# Shaping a minibinder against a MarR regulator

This site posed a problem of mixed chemistry. Its helices offered methionine, alanine, valine and aromatic side chains among glutamates and arginines, so a binder had to cover nonpolar surface while accommodating nearby charges. The target was a MarR-family DNA-binding transcriptional regulator from Actinomycetes, and the binder was a helical protein of 63 residues.

Target sequence: MGTRWLGEAQLAAWLPLIAVVERLPTVLDAQLRRDAGLTHFEYMVLAMLSEADGATLQMTDLARRTDATLPRLSHVVARLEARGAVTRSTSPTDRRATVVTLTDAGGDVVRAAAPGHVAQVRRSVFDVLDEEQVEQLRGIASAVLARLEEDGRQPRRTVGGSVRQDAEPPAEPPANPPANPPSSATGPGRPSR

Starting binder: SRREEALRLLEELRRRARRRGGNKYFSYAGHLASVAVERAGDDEEAVERLIDIFRKILRRYLP

A model of the two together, with the target as the first chain:
Amino acid sequence: MGTRWLGEAQLAAWLPLIAVVERLPTVLDAQLRRDAGLTHFEYMVLAMLSEADGATLQMTDLARRTDATLPRLSHVVARLEARGAVTRSTSPTDRRATVVTLTDAGGDVVRAAAPGHVAQVRRSVFDVLDEEQVEQLRGIASAVLARLEEDGRQPRRTVGGSVRQDAEPPAEPPANPPANPPSSATGPGRPSR
Amino acid sequence: SRREEALRLLEELRRRARRRGGNKYFSYAGHLASVAVERAGDDEEAVERLIDIFRKILRRYLP
């Protein structure tokens, strides 16, 4: 009995997968810093707020939805507030709760950044794939994501249980796979497919 | 209008996503879809493509 190591085909698939998992966030972050002065996480926070009622969420809700610790989120929100993209205030229904509200300027920033961001997503991922490969990617990513989300719901699992956990890329999973998410096809420009 | 139809479909997407917990990925997708509708403006071809995409998402991924 020993470790059940990856076979040749599994290894050949694993190495590019883990490289993508590590490189793609860096590429997206660099694009957003260059084009909008935002990290990718800051962009996600602004996008989250832009979709909320009144463009407002409690800090605890925002942390939960972004999978961030409150200290990390508070630091990010302070930076966004300093540049005028959000404001913080006391919840009108719970004086112990802090709410974060997207400003008009923050809304303008996050909307203006979207086309360039989608262009980067298309360039990085979808421009090198044909339609069949995109559908295969959706199916593969969905299957792996479903397993990762199942494990995150823990029941108690001891390390080294019967389930192999060497498939490691907890890439940031798309819980809602955008059907053809590159917005150059669906962007405000003039998509062609 | 067809743009109003695209906005109606977008709101249905948001409603169904909220039933599934409303996480950062649903917000990310909704935000991008919203910008896409805004930028399509009165471009009839762009609006029709968005309507088709939104209907497929609703049917296939958010039934």

All structures and binding outcomes here were computer predictions, not measurements. Each trial made substitutions in the template, the best binder so far, and was compared with it.

## 1. R39F and Y61W

These substitutions were predicted to be harmless, and the template stayed. Despite a shift in pose, binder Phe39 lay against target Pro115 as arginine had, and binder Trp61 replaced tyrosine against target Arg138. The new rings found no new partners.

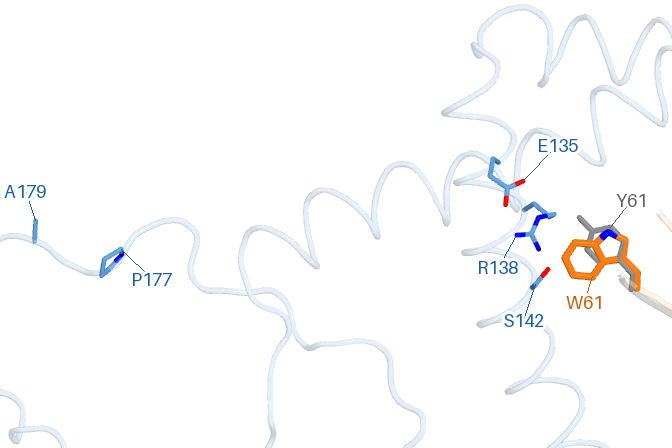
Y61W near target Glu135 and Arg138, with the old side chain gray, the new one orange and target residues blue. These views use one predicted model apiece and draw its polar contacts as dashes; the text goes by what most predictions agree on, which may be fewer bonds.

## 2. K24R, F26Y and A46P

Predicted binding was essentially unchanged, so none was kept. In the binder's second helix, Lys24 had touched target Met44 and Thr66 and paired with Glu172. Arginine kept the first two, added Met48 and paired with Asp67 instead, suggesting that either long, positive side chain could serve. Binder positions 26 and 46 had no lasting target contact.

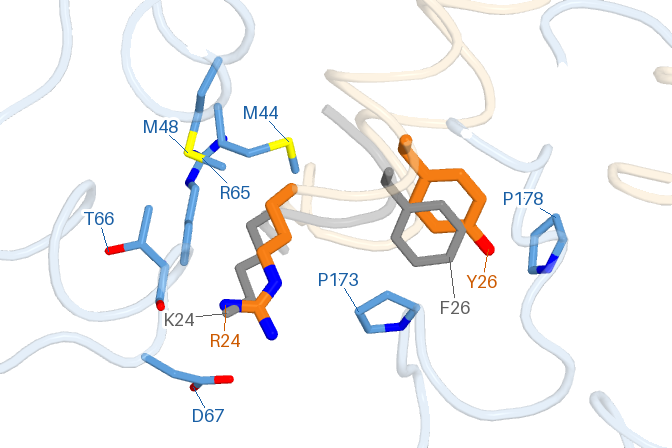
K24R and F26Y with target Met44, Met48, Thr66 and Asp67.

## 3. Y28R and L50R

This pair was predicted to be very harmful and was discarded. Binder Tyr28 had nestled against target Tyr43, Met44 and His117, hydrogen-bonding to the histidine. The variant could not be placed reliably. Arginine may have suited that ring-lined patch poorly, but charge at position 50, away from the interface, could also have disturbed the binder's fold.

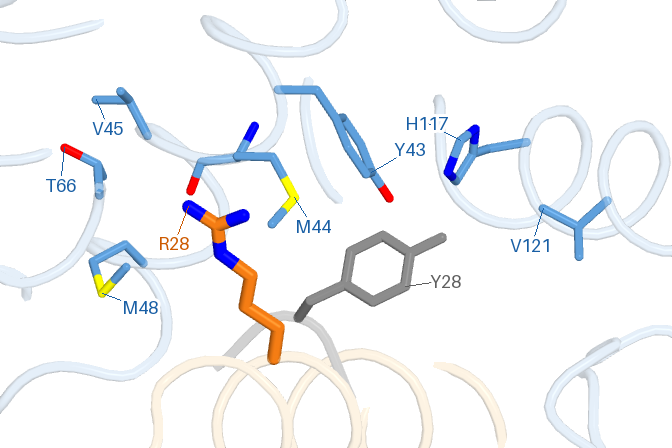
Y28R, overlaid on the template's pose, near target Tyr43, Met44 and His117.

## 4. L32F, A40L and L50I

Predicted binding became much weaker, and the template stood. Binder Leu32 had rested on target Ala114 and Val118, while positions 40 and 50 had no steady partners there. No dependable pose emerged. Phenylalanine may have crowded the interface, or the other substitutions may have strained the binder's own packing.

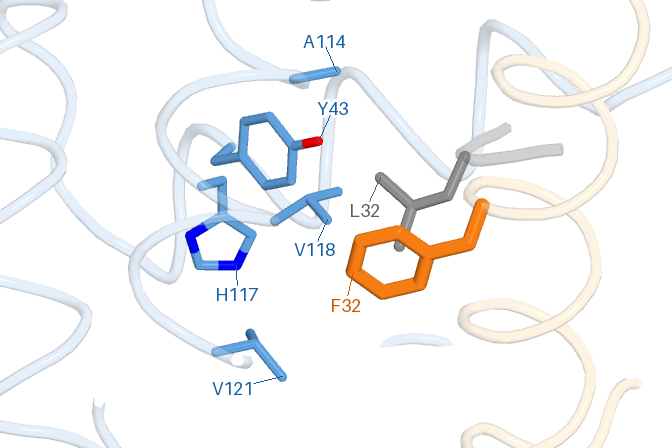
L32F near target Ala114, His117 and Val118.

## 5. K24T, F26Q and R49V

The set was predicted to be harmful and was dropped. Of these binder positions, only 24 had engaged the target consistently. Threonine lacked the reach and charge shared by lysine and arginine, a plausible cause, although the uncertain pose and accompanying substitutions left this unproven.

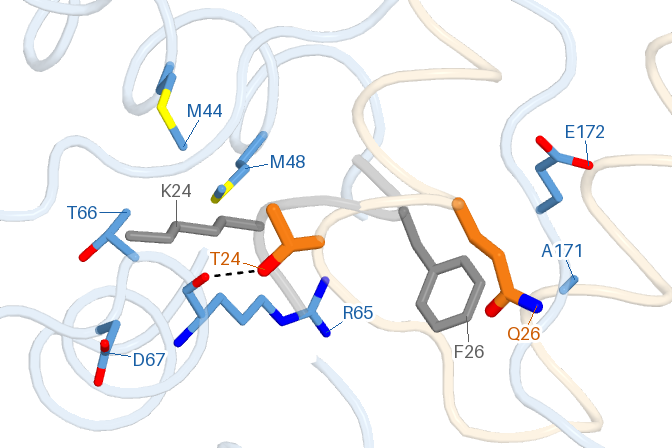
K24T and F26Q near target Met44, Thr66 and Glu172.

## 6. F26N and H31F

Predicted binding was stronger, and this variant became the template. Binder His31 had hydrogen-bonded to target Tyr43 and the Val110 backbone. Phenylalanine gave up those bonds but spread across target Ala47, Ser50, Glu51, Val110, Arg111 and Ala114. As the pose shifted, binder Tyr28 moved its hydrogen bond from target His117 to Tyr43.

A nonpolar ring probably suited the small hydrophobic residues and the carbon stretches of the charged ones. Binder Asn26 made no steady contact, though an indirect contribution remained possible.

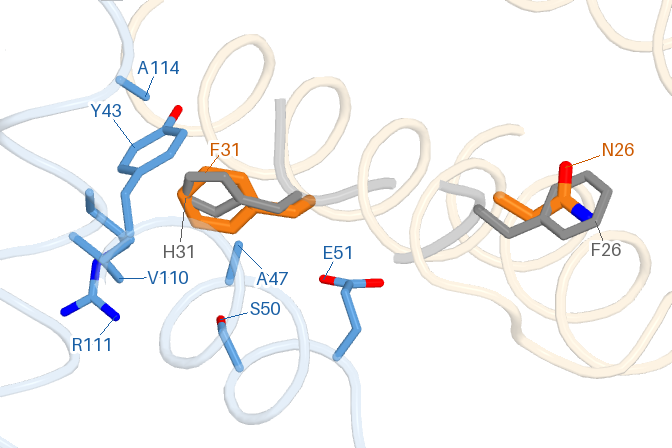
H31F and F26N with target Tyr43, Ala47, Glu51, Val110 and Ala114.

## 7. V35Q and R60Y

The pair was rejected, with far weaker predicted binding. Binder Val35 had sat against target Arg111 and Ala114, and Arg60, in the third helix, had formed a salt bridge with target Glu135. The variant had no trustworthy pose. Either losing a compact hydrophobe or losing the charge could have been responsible.

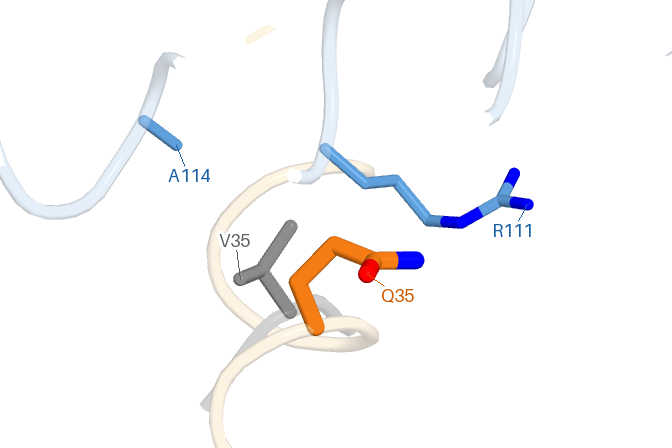
V35Q, overlaid on the template's pose, beside target Arg111 and Ala114.

## 8. G30Y and Y61Q

These substitutions were predicted to be severely harmful and were not retained. Binder Gly30 had grazed target Glu51, and Tyr61 had leaned on target Arg138. Tyrosine may not have fitted where glycine sat, but without a reliable pose this could not be separated from losing the ring at 61.

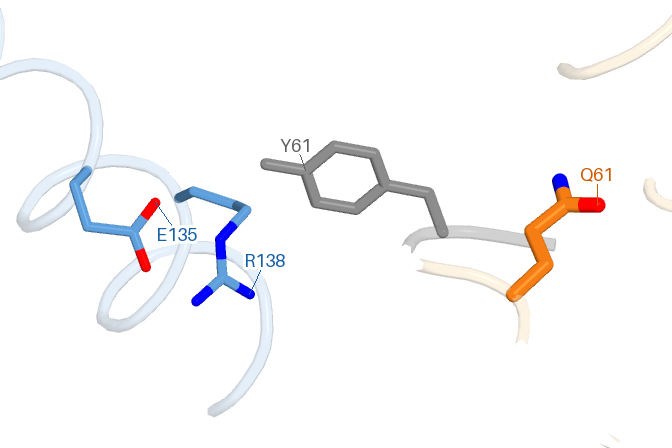
Y61Q, overlaid on the template's pose, near target Glu135 and Arg138.

## 9. F31M and R60E

Predicted binding was sharply weaker, leaving the template in place. Methionine replaced the binder's broad Phe31 ring with a flexible chain, while glutamate put negative charge where Arg60 had paired with target Glu135. Both were plausible liabilities, and the variant's position was too uncertain to distinguish them.

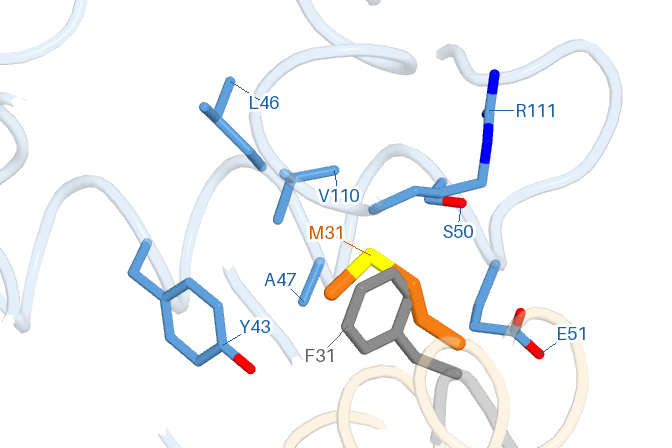
F31M, overlaid on the template's pose, among target Tyr43, Ala47, Glu51 and Val110.

## 10. R18K, Y25Q and G30A

Together these were predicted to be harmless, and the template was unchanged. Binder Lys18 gained a salt bridge with target Asp53, Ala30 pressed on Glu51, and Gln25 brushed Leu145 and Glu149. The added contacts brought no clear predicted benefit.

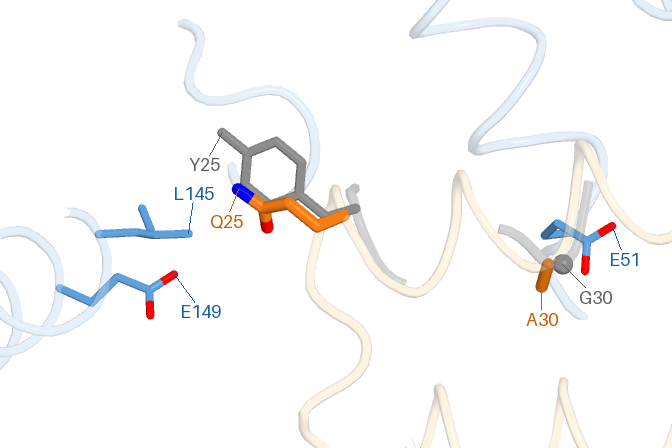
Y25Q and G30A with target Glu51, Leu145 and Glu149.

## 11. S27I and P63I

This pair was predicted to be helpful and was carried forward. Binder Ser27 had only skimmed target Met48, Glu51 and Arg65, whereas isoleucine settled against them. Its branched hydrocarbon probably filled space that serine left open. The binder's terminal Ile63 had no lasting contact, but its share was not tested separately.

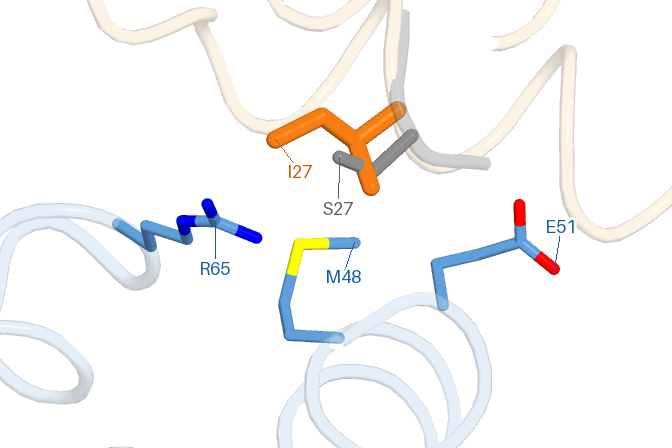
S27I against target Met48, Glu51 and Arg65.

## 12. R18K and G30A

Predicted binding grew stronger, and both substitutions entered the template. In the binder's first helix, Arg18 had made glancing contact with target Glu51. Lysine lay against that residue and hydrogen-bonded to its backbone. Binder Ala30 touched Glu51 as lightly as glycine had, but may have steadied its helix. The contrast with trial 10 suggested that context mattered, since that variant had a different template and included Y25Q.

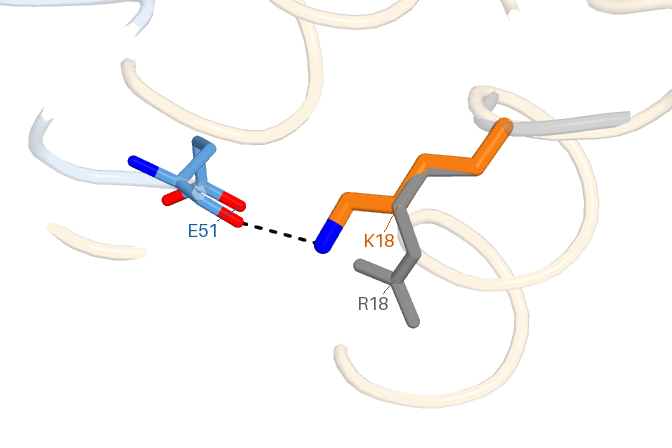
R18K beside target Glu51, with the earlier binder overlaid on the new pose.

## 13. G21E and V35Q

Predicted to be strongly harmful, this pair was set aside. Binder Gly21, in a loop, had lightly touched target Arg65, and Val35 had covered Arg111 and Ala114. No credible pose resulted. This second setback with V35Q cast suspicion on a longer, polar residue there, although replacing a loop glycine carried its own risk.

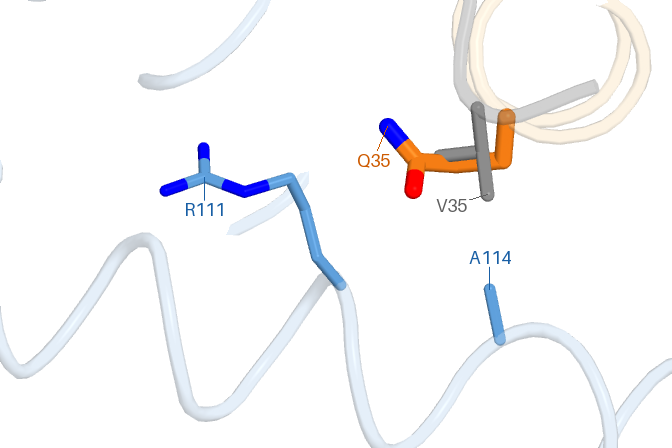
V35Q near target Arg111 and Ala114.

## 14. R14N and Y25L

Predicted binding was far weaker, and neither was adopted. Binder Arg14 had formed a salt bridge with target Glu51, which the shorter, neutral asparagine scarcely reached. Binder Leu25 merely brushed target Leu145, where tyrosine had had no steady partner. The lost charge pair was the likelier explanation.

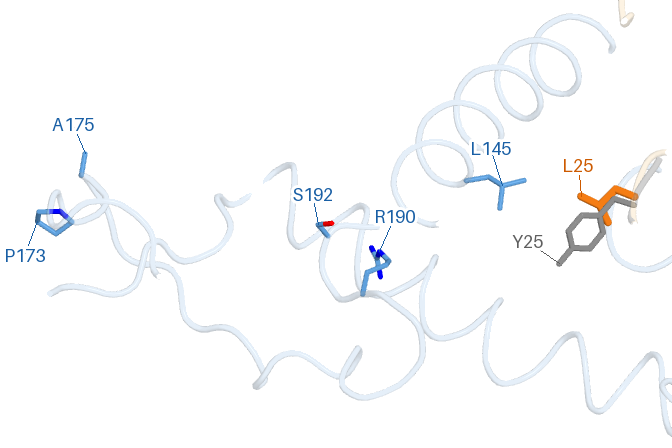
Y25L near target Leu145 and Pro173.

## 15. Y25Q, S34A and Y61R

The combination was predicted to be helpful and became the template. Binder Gln25 grazed target Asn176, Pro177 and Ala179, while Ala34, like serine, hardly touched Glu51. Binder Arg61 lost tyrosine's contact with target Arg138, and Lys24 picked up Met48 as the pose shifted. These contacts did not clearly explain the gain.

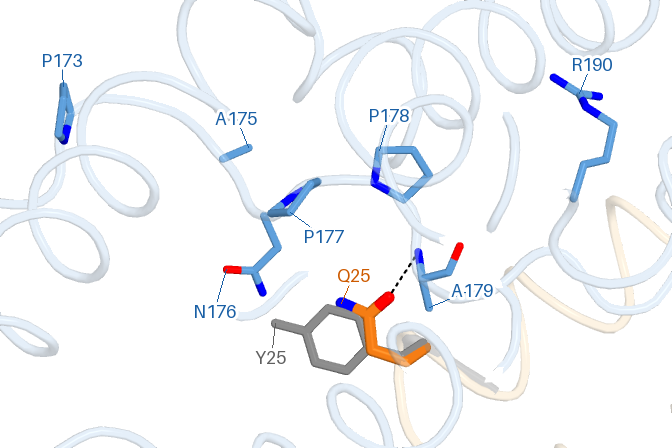
Y25Q near target Asn176, Pro177 and Ala179.

## 16. E38D and I53T

These substitutions were predicted to be harmless but were not kept. Binder Glu38 had paired with target Arg111, and the shorter aspartate lost that salt bridge, apparently at little cost. Binder position 53 had no consistent contact before or after.

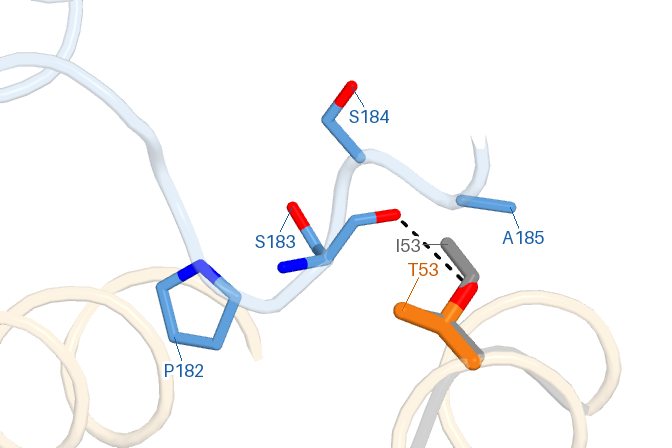
I53T with target Pro182, Ser183, Ser184 and Ala185.

## What the predictions favored

The best design came from trial 15. It had a confidently modelled interface and much stronger predicted binding than the start, and carried R18K, Y25Q, F26N, S27I, G30A, H31F, S34A, Y61R and P63I.

Final binder: SRREEALRLLEELRRRAKRRGGNKQNIYAAFLAAVAVERAGDDEEAVERLIDIFRKILRRRLI

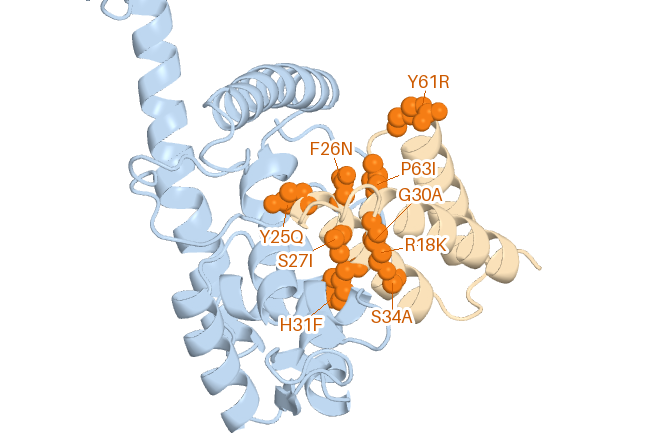
The final complex, with the target pale blue, the binder pale orange and side chains that differ from the start as orange spheres.

The predictions favored a largely hydrophobic face on the binder's second helix: isoleucine at 27 against target Met48, tyrosine at 28 against Tyr43 and Met44, phenylalanine at 31 between Ala47 and Val110, and aliphatic residues at 32 and 35 against Val118 and Ala114. Around this face they favored long, positive side chains, with binder Arg14 and Lys18 at target Glu51, lysine or arginine at 24 near Asp67, and Arg60 at Glu135. The salt bridge from binder position 38 and the ring at 61 appeared dispensable.

Because substitutions always came in groups, the warnings remained inferences. The predictions argued against removing positive charge at binder positions 14, 24 or 60, adding bulk at 30 or 32, replacing the rings at 28 or 31 with flexible chains, and putting glutamine at 35.